The target is ribose 5-phosphate isomerase B from unclassified Elusimicrobiota, possibly a single domain of the protein.

Target sequence: MNIAFGCDHAGYKLRDGIINFVESLGHRVIDYGTHSAASCDYTEIAGAVSGAVSSGEVQRGILMCGTGIGMSIAANKFRGVRAAVCWNREVAKLCAEHNNANILCLSARFSKPEDIQDMIEAWIKTPFSPEARHRQRVEKIGKLEEKMCKGRK

Starting binder sequence: GYMRSEEELYRLILKGARAYDPDEPDFDWLMAFYLKSLGASRRSAKRFARLMRRMLRRGGGERDKRRAAAIFARLVAEDMERQARARQ

All structures and outcomes here were computed, and none has been tested experimentally.

The first candidate changed the binder's Leu30 to Phe, Phe33 to Tyr and Leu38 to Ala. Leu30 had rested against the target's Lys13 and Leu38 against its Asn20, while Phe33 sat among the target's Leu14, Gly17, Ile18, Pro113, Ile116 and Gln117. The candidate was predicted to bind much more weakly than the starting design, which remained the reference, the best design so far. Phe30 extended to the target's Leu14 and Tyr33 made hydrogen bonds to the target's backbone, but Ala38 had no steady contact and the binder's Ser37 left the target's Phe21. A hydroxyl may fit poorly in the largely nonpolar pocket around position 33, though the shortened residue 38 could also have contributed.

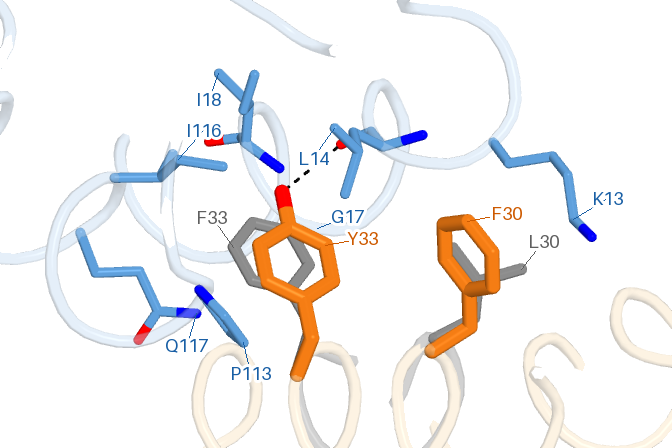
Phe33 to Tyr and Leu30 to Phe, with old side chains in gray, new ones in orange, and target residues including Lys13, Leu14 and Ile116 in blue. The close-ups each come from a single predicted structure, whose polar contacts are dashed; the text goes by what most predictions agree on, which may be fewer bonds.

The next candidate paired Leu30 to Phe with Leu12 to His. In the binder's first helix, Leu12 had only grazed the target's Asn20, while Leu30 lay on its Lys13. A large loss of affinity was predicted. His12 stayed at the fringe, Phe30 again reached the target's Leu14, and the binder's Arg4 gained a salt bridge to the target's Glu23. These contacts do not explain the loss.

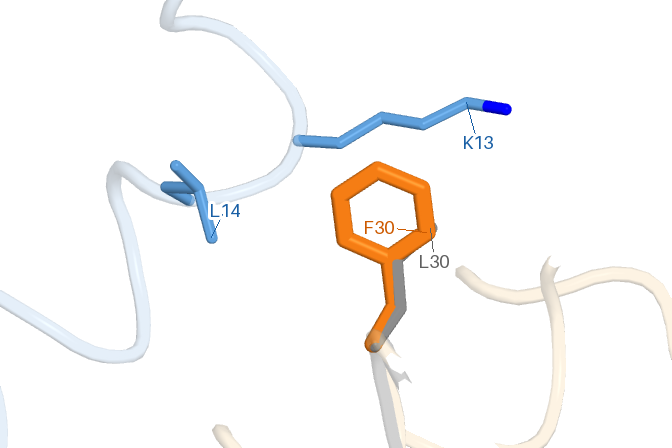
Leu30 to Phe beside the target's Lys13 and Leu14.

Two charged binder residues were replaced next, Asp26 to Ser and Arg42 to Leu. Asp26 had formed a salt bridge with the target's Lys13, and Arg42 had leaned on its Glu114. Together the substitutions were expected to reduce affinity. Ser26 hardly reached the lysine, and Leu42 still met the glutamate but offered it no positive charge. Losing complementary charge at either site was a plausible cause.

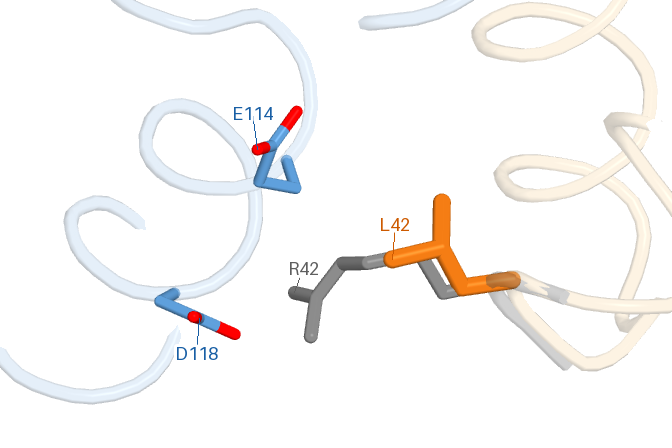
Arg42 to Leu near the target's Glu114 and Asp118.

Another candidate combined Tyr20 to Phe, Asp26 to Tyr and Phe33 to Met. The binder's Tyr20 and Asp26 had held the target's Lys13 by a backbone hydrogen bond and a salt bridge, respectively, and Phe33 had filled the pocket. Predicted binding was far weaker, and no reliable binding pose emerged. Removing both polar links to Lys13 while trading a rigid ring for a flexible chain may have left too little to position the binder.

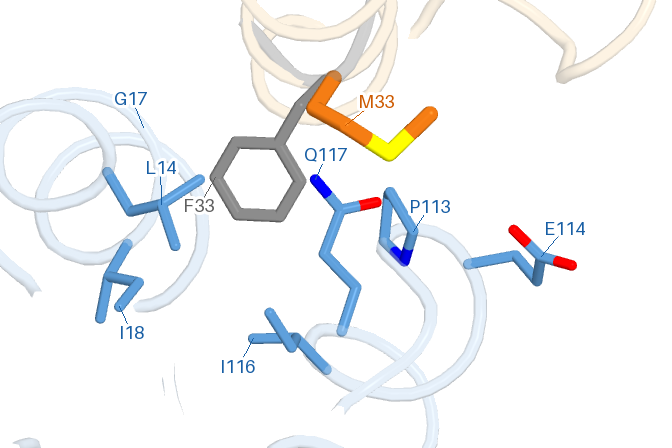
Phe33 to Met, overlaid on the reference's pose, among target residues including Leu14, Ile18 and Ile116.

Then came Ala19 to Val, Leu30 to Tyr and Lys36 to Ser. Ala19 had no stable partner, Leu30 contacted the target's Lys13, and Lys36 lay against the target's Gln117 and hydrogen-bonded to it. This candidate was predicted to bind more tightly and became the reference, with all three substitutions carried forward.

Val19 showed no steady contact, Tyr30 covered the target's Lys13 and Leu14, and Ser36 kept the bond to its Gln117. The binder's Phe33 lost its backbone bond to that glutamine, but Ser37 and Arg42 each gained a hydrogen bond to it, and Ser37 also bonded to the backbone of the target's Gly17. The smaller residue 36 may have let its neighbors settle closer. Phe30 had touched the same residues as Tyr30 in weaker candidates, so ring packing alone was unlikely to be the explanation.

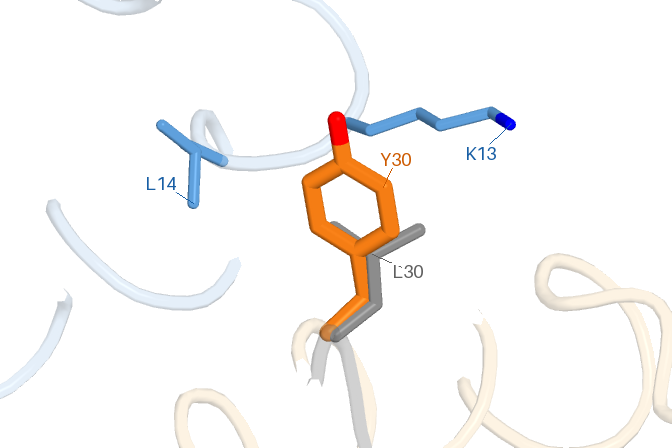
Leu30 to Tyr beside the target's Lys13 and Leu14.

On this new reference, the binder's Arg4 went to Gln, Trp29 to Val and Phe33 to Ile. Arg4 had bonded to the backbone of the target's Asn20 and paired with its Glu23, Trp29 had covered the target's Leu14 and Pro113, and Phe33 occupied the adjoining pocket. The combination was expected to reduce affinity sharply. The binder could not be placed with confidence, perhaps because isoleucine could not fill the space left by the ring, or because the arginine's charge was gone.

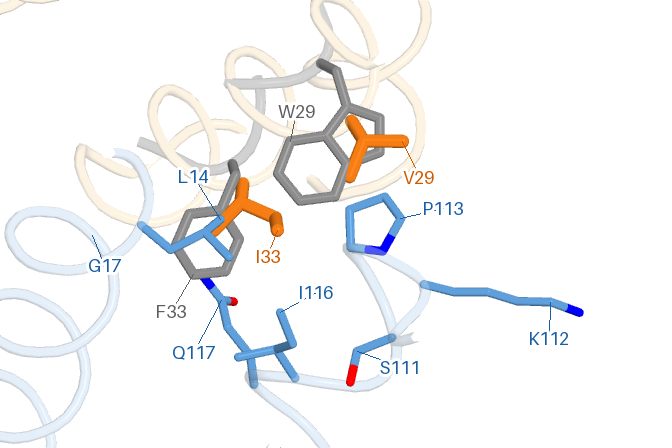
Phe33 to Ile and Trp29 to Val near target residues including Leu14, Pro113 and Ile116.

The following candidate changed the binder's Arg4 to Ser and Arg42 to Tyr. Arg4 had engaged the target's Asn20 and Glu23. Arg42, in the third helix, had rested on the target's Glu114, bonded to its Gln117 and formed a salt bridge with its Asp118. Much weaker binding was predicted. Ser4 made no lasting contact, and Tyr42 lay on the target's Pro113 and Glu114 without the polar links. The binder's Ser37 also traded its bond to the target's Gly17 for one to Asn20. Both arginines had faced acidic residues, which neutral replacements probably served less well.

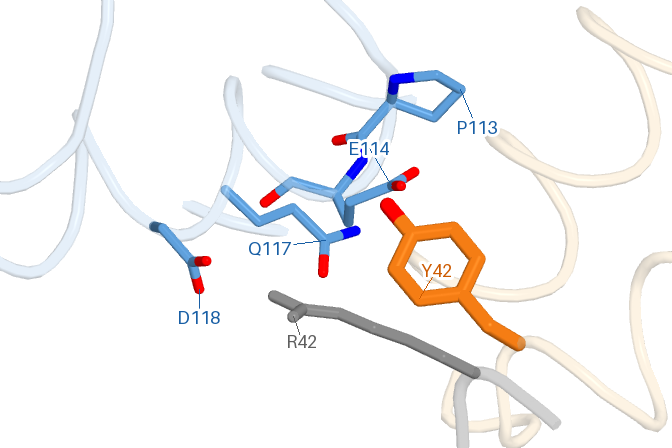
Arg42 to Tyr with the target's Pro113, Glu114, Gln117 and Asp118.

Phe33 to Tyr was then combined with Leu38 to Tyr, altering the binder's pocket residue and the leucine that lay on the target's Asn20. Expected affinity fell steeply, and the complex had no dependable pose. Both candidates with Tyr33 had fared badly, consistent with a pocket that disfavors the hydroxyl, but both had also lost Leu38, so the effects could not be separated.

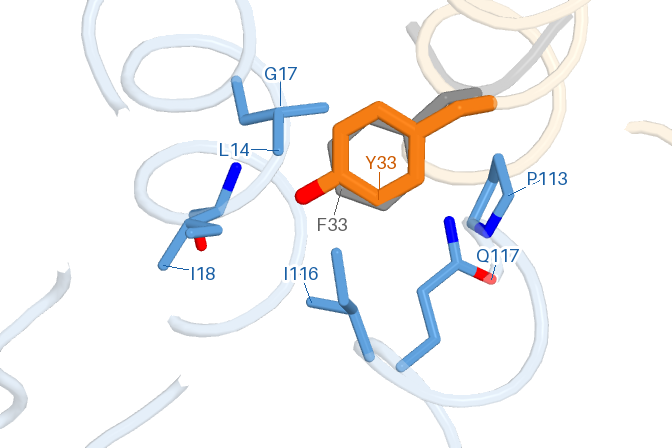
Phe33 to Tyr among target residues including Leu14, Gly17, Ile18 and Ile116.

A further candidate carried Tyr2 to Leu, Phe33 to Leu and Lys46 to Ala. The binder's Tyr2 had lain on the target's Ser24, joined to it by a hydrogen bond between backbones. Phe33 sat in its pocket, and Lys46 had no consistent contact. This design was predicted to bind far more weakly, with its placement uncertain. Leucine is nonpolar, as are the methionine and isoleucine tried earlier, which suggested that position 33 needed the size and flat shape of phenylalanine as well, although it was never changed alone.

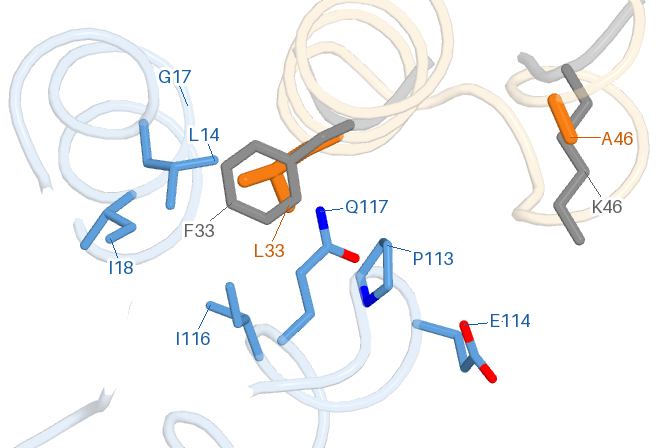
Phe33 to Leu and Lys46 to Ala with target residues including Leu14, Glu114 and Ile116.

Three substitutions in the binder's second helix followed: Trp29 to Tyr, Tyr34 to His and Ser37 to Phe. Trp29 had touched the target's Leu14 and Pro113, and Tyr34 its Asp16. Ser37 had nestled against the target's Gly17 and Phe21, bonding to the Gly17 backbone and to Gln117. The changes were expected to reduce affinity greatly, and no convincing pose was found. Glycine lets a neighboring helix approach closely, so a bulky ring at position 37 may have forced the helices apart.

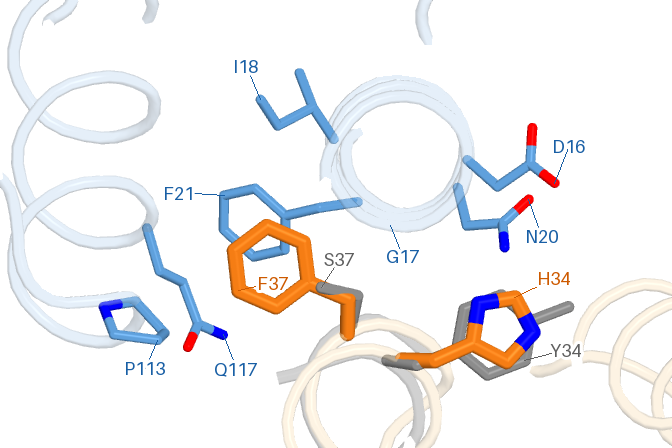
Ser37 to Phe and Tyr34 to His near target residues including Asp16, Gly17 and Phe21.

Next were Tyr2 to Ser, Tyr34 to Ser and Ser37 to Leu. The binder's tyrosines had contacted the target's Ser24 and Asp16, respectively, and Ser37 had occupied the close approach to its Gly17. Binding was predicted to be much weaker. With no trustworthy pose the reason was uncertain, but leucine, like phenylalanine, would add bulk at position 37 and remove the serine's hydroxyl.

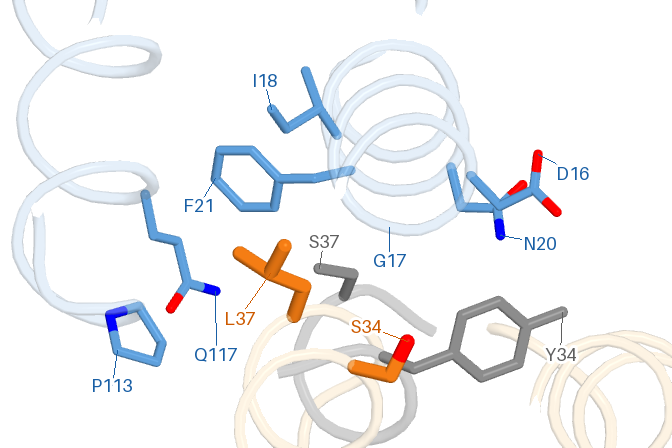
Ser37 to Leu and Tyr34 to Ser near target residues including Asp16, Gly17 and Asn20.

Another candidate changed the binder's Tyr34 to Asn and Leu51 to Glu. Tyr34 had pressed against the target's Asp16, whereas Leu51, in the third helix, had no regular contact with the target. The pair was expected to enhance affinity, and both were kept in the new reference. Asn34 hydrogen-bonded to the target's Asn20, the binder's Ser37 settled against that same residue, and its Lys15 packed against the target's Asp16. A compact amide may have suited this polar stretch better than a large ring. Glu51 stayed off the interface, though an indirect contribution remained possible.

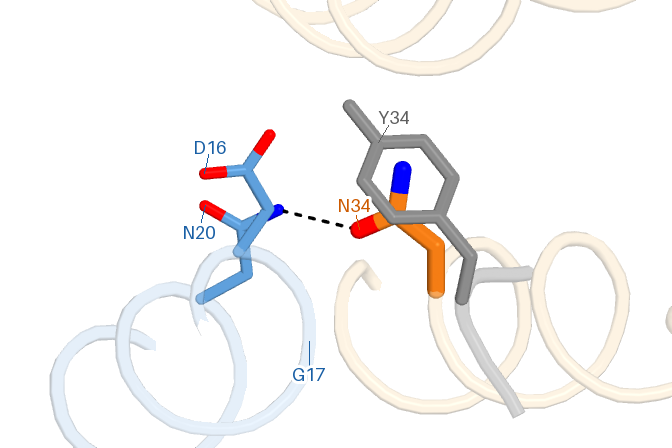
Tyr34 to Asn with the target's Asp16, Gly17 and Asn20.

From there, the binder's Trp29 went to Ile, Met55 to Glu and Met80 to Ile. Trp29 had lain across the target's Leu14 and Pro113, and neither methionine had a steady target contact. Tighter binding was predicted, making this the reference with all three substitutions. Ile29 only brushed the target's Pro113, while Glu55 and Ile80 remained away from the target, so the contacts offered no clear reason for the gain. Tryptophan was evidently dispensable here, hinting that the earlier losses with Val29 and Tyr29 owed more to the accompanying substitutions.

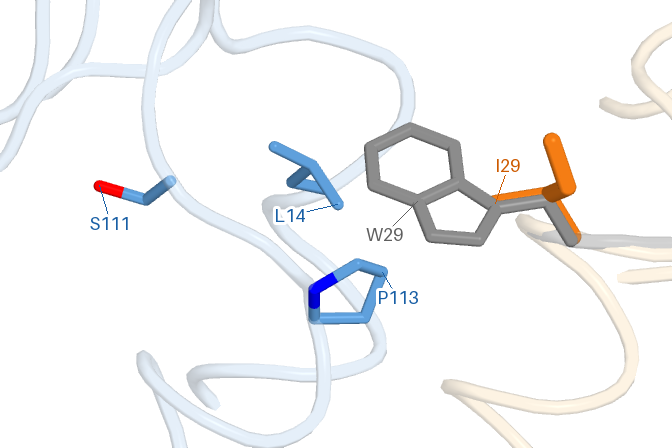
Trp29 to Ile near the target's Leu14, Ser111 and Pro113.

The next candidate tried Val19 to Met, Tyr30 to Glu and Ile80 to Met, restoring that methionine. The binder's Val19 had by now come to rest on the target's Tyr12, Tyr30 spanned its Lys13 and Leu14, and Ile80 had no steady partner there. This version was predicted to bind more weakly and was set aside. Met19 still met the target's Tyr12, but Glu30 touched only its Lys13, with no salt bridge despite the opposite charges. The binder's Arg4 and Ser37 also lost hydrogen bonds to the target's Ser24. Uncovering the nonpolar Leu14 may have accounted for part of the decline.

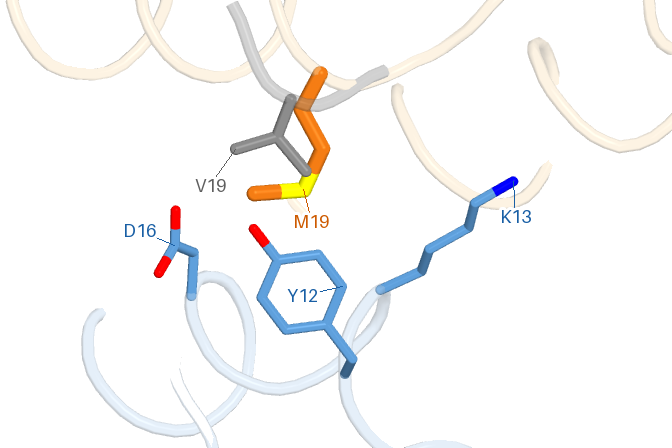
Val19 to Met beside the target's Tyr12, Lys13 and Asp16.

Three binder loop positions were then changed: Tyr2 to Lys, Arg4 to Ser and Tyr20 to Val. Tyr2 had rested on the target's Leu25 and Gly26, Arg4 had bonded to its Asn20 backbone and Ser24, and Tyr20 had lain along its Lys13 and bonded to that residue's backbone. The substitutions were expected to reduce affinity markedly. Lys2 only skimmed the target's Glu23 and Ser24, and neither Ser4 nor Val20 held a contact. A new salt bridge from the binder's Glu24 to the target's Lys13 apparently could not make up for losing side chains that secured both ends of the site.

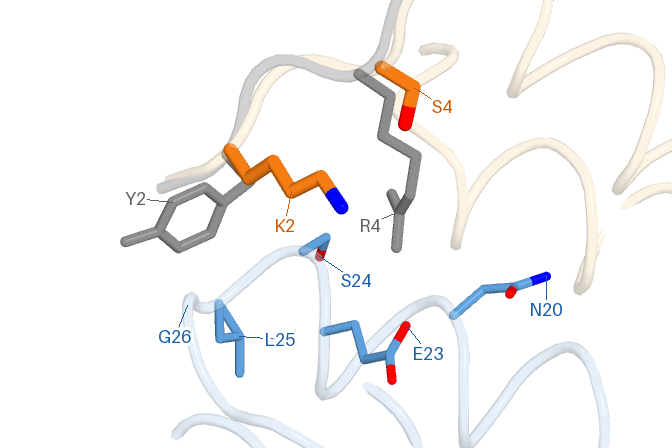
Tyr2 to Lys and Arg4 to Ser near target residues including Asn20, Ser24 and Leu25.

The best design overall was therefore the reference that introduced Ile29. It carried Ala19 to Val, Trp29 to Ile, Leu30 to Tyr, Tyr34 to Asn, Lys36 to Ser, Leu51 to Glu, Met55 to Glu and Met80 to Ile. It was predicted to bind far more tightly than the starting design, through a confidently modelled interface.

Final binder sequence: GYMRSEEELYRLILKGARVYDPDEPDFDIYMAFNLSSLGASRRSAKRFAREMRRELRRGGGERDKRRAAAIFARLVAEDIERQARARQ

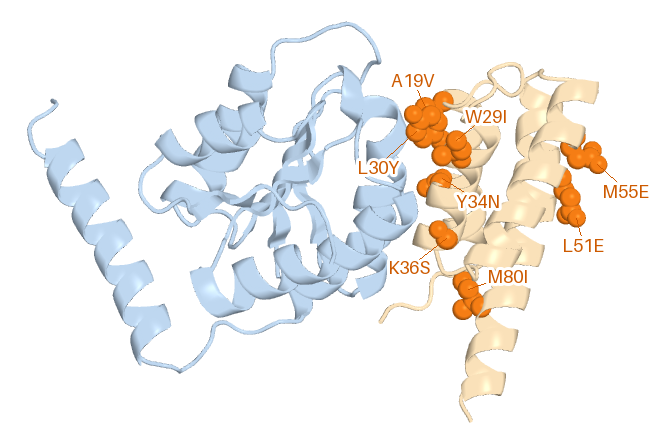
The whole final complex, with the target in pale blue, the binder in pale orange and side chains that differ from the start as orange spheres.

Because substitutions always came in groups, the preferences at single positions remain inferences. The predictions favored a core built on the binder's second helix: Phe33 in the pocket lined by the target's Leu14, Ile18, Pro113 and Ile116, Tyr30 over its Lys13 and Leu14, and a small, hydrogen-bonding Ser37 against its Gly17. Compact polar side chains suited the neighboring positions, with Asn34 meeting the target's Asn20 and Ser36 its Gln117, while Leu38 also rested on Asn20. Position 29 did not need a large ring.

Around that core, the predictions favored complementary charges and long side chains. The binder's Asp26 and Tyr20 held the target's Lys13, its Lys15 paired with the target's Asp16, and its Arg42 and Lys46 faced the target's acidic Glu114 and Asp118. Near the binder's N-terminus, Tyr2 and Arg4 secured the stretch from the target's Asn20 to Gly26. The changes to avoid, as far as these predictions go, were replacing Phe33, adding bulk at position 37, placing Phe or Glu at position 30, and stripping away the arginines or the polar links to the target's Lys13.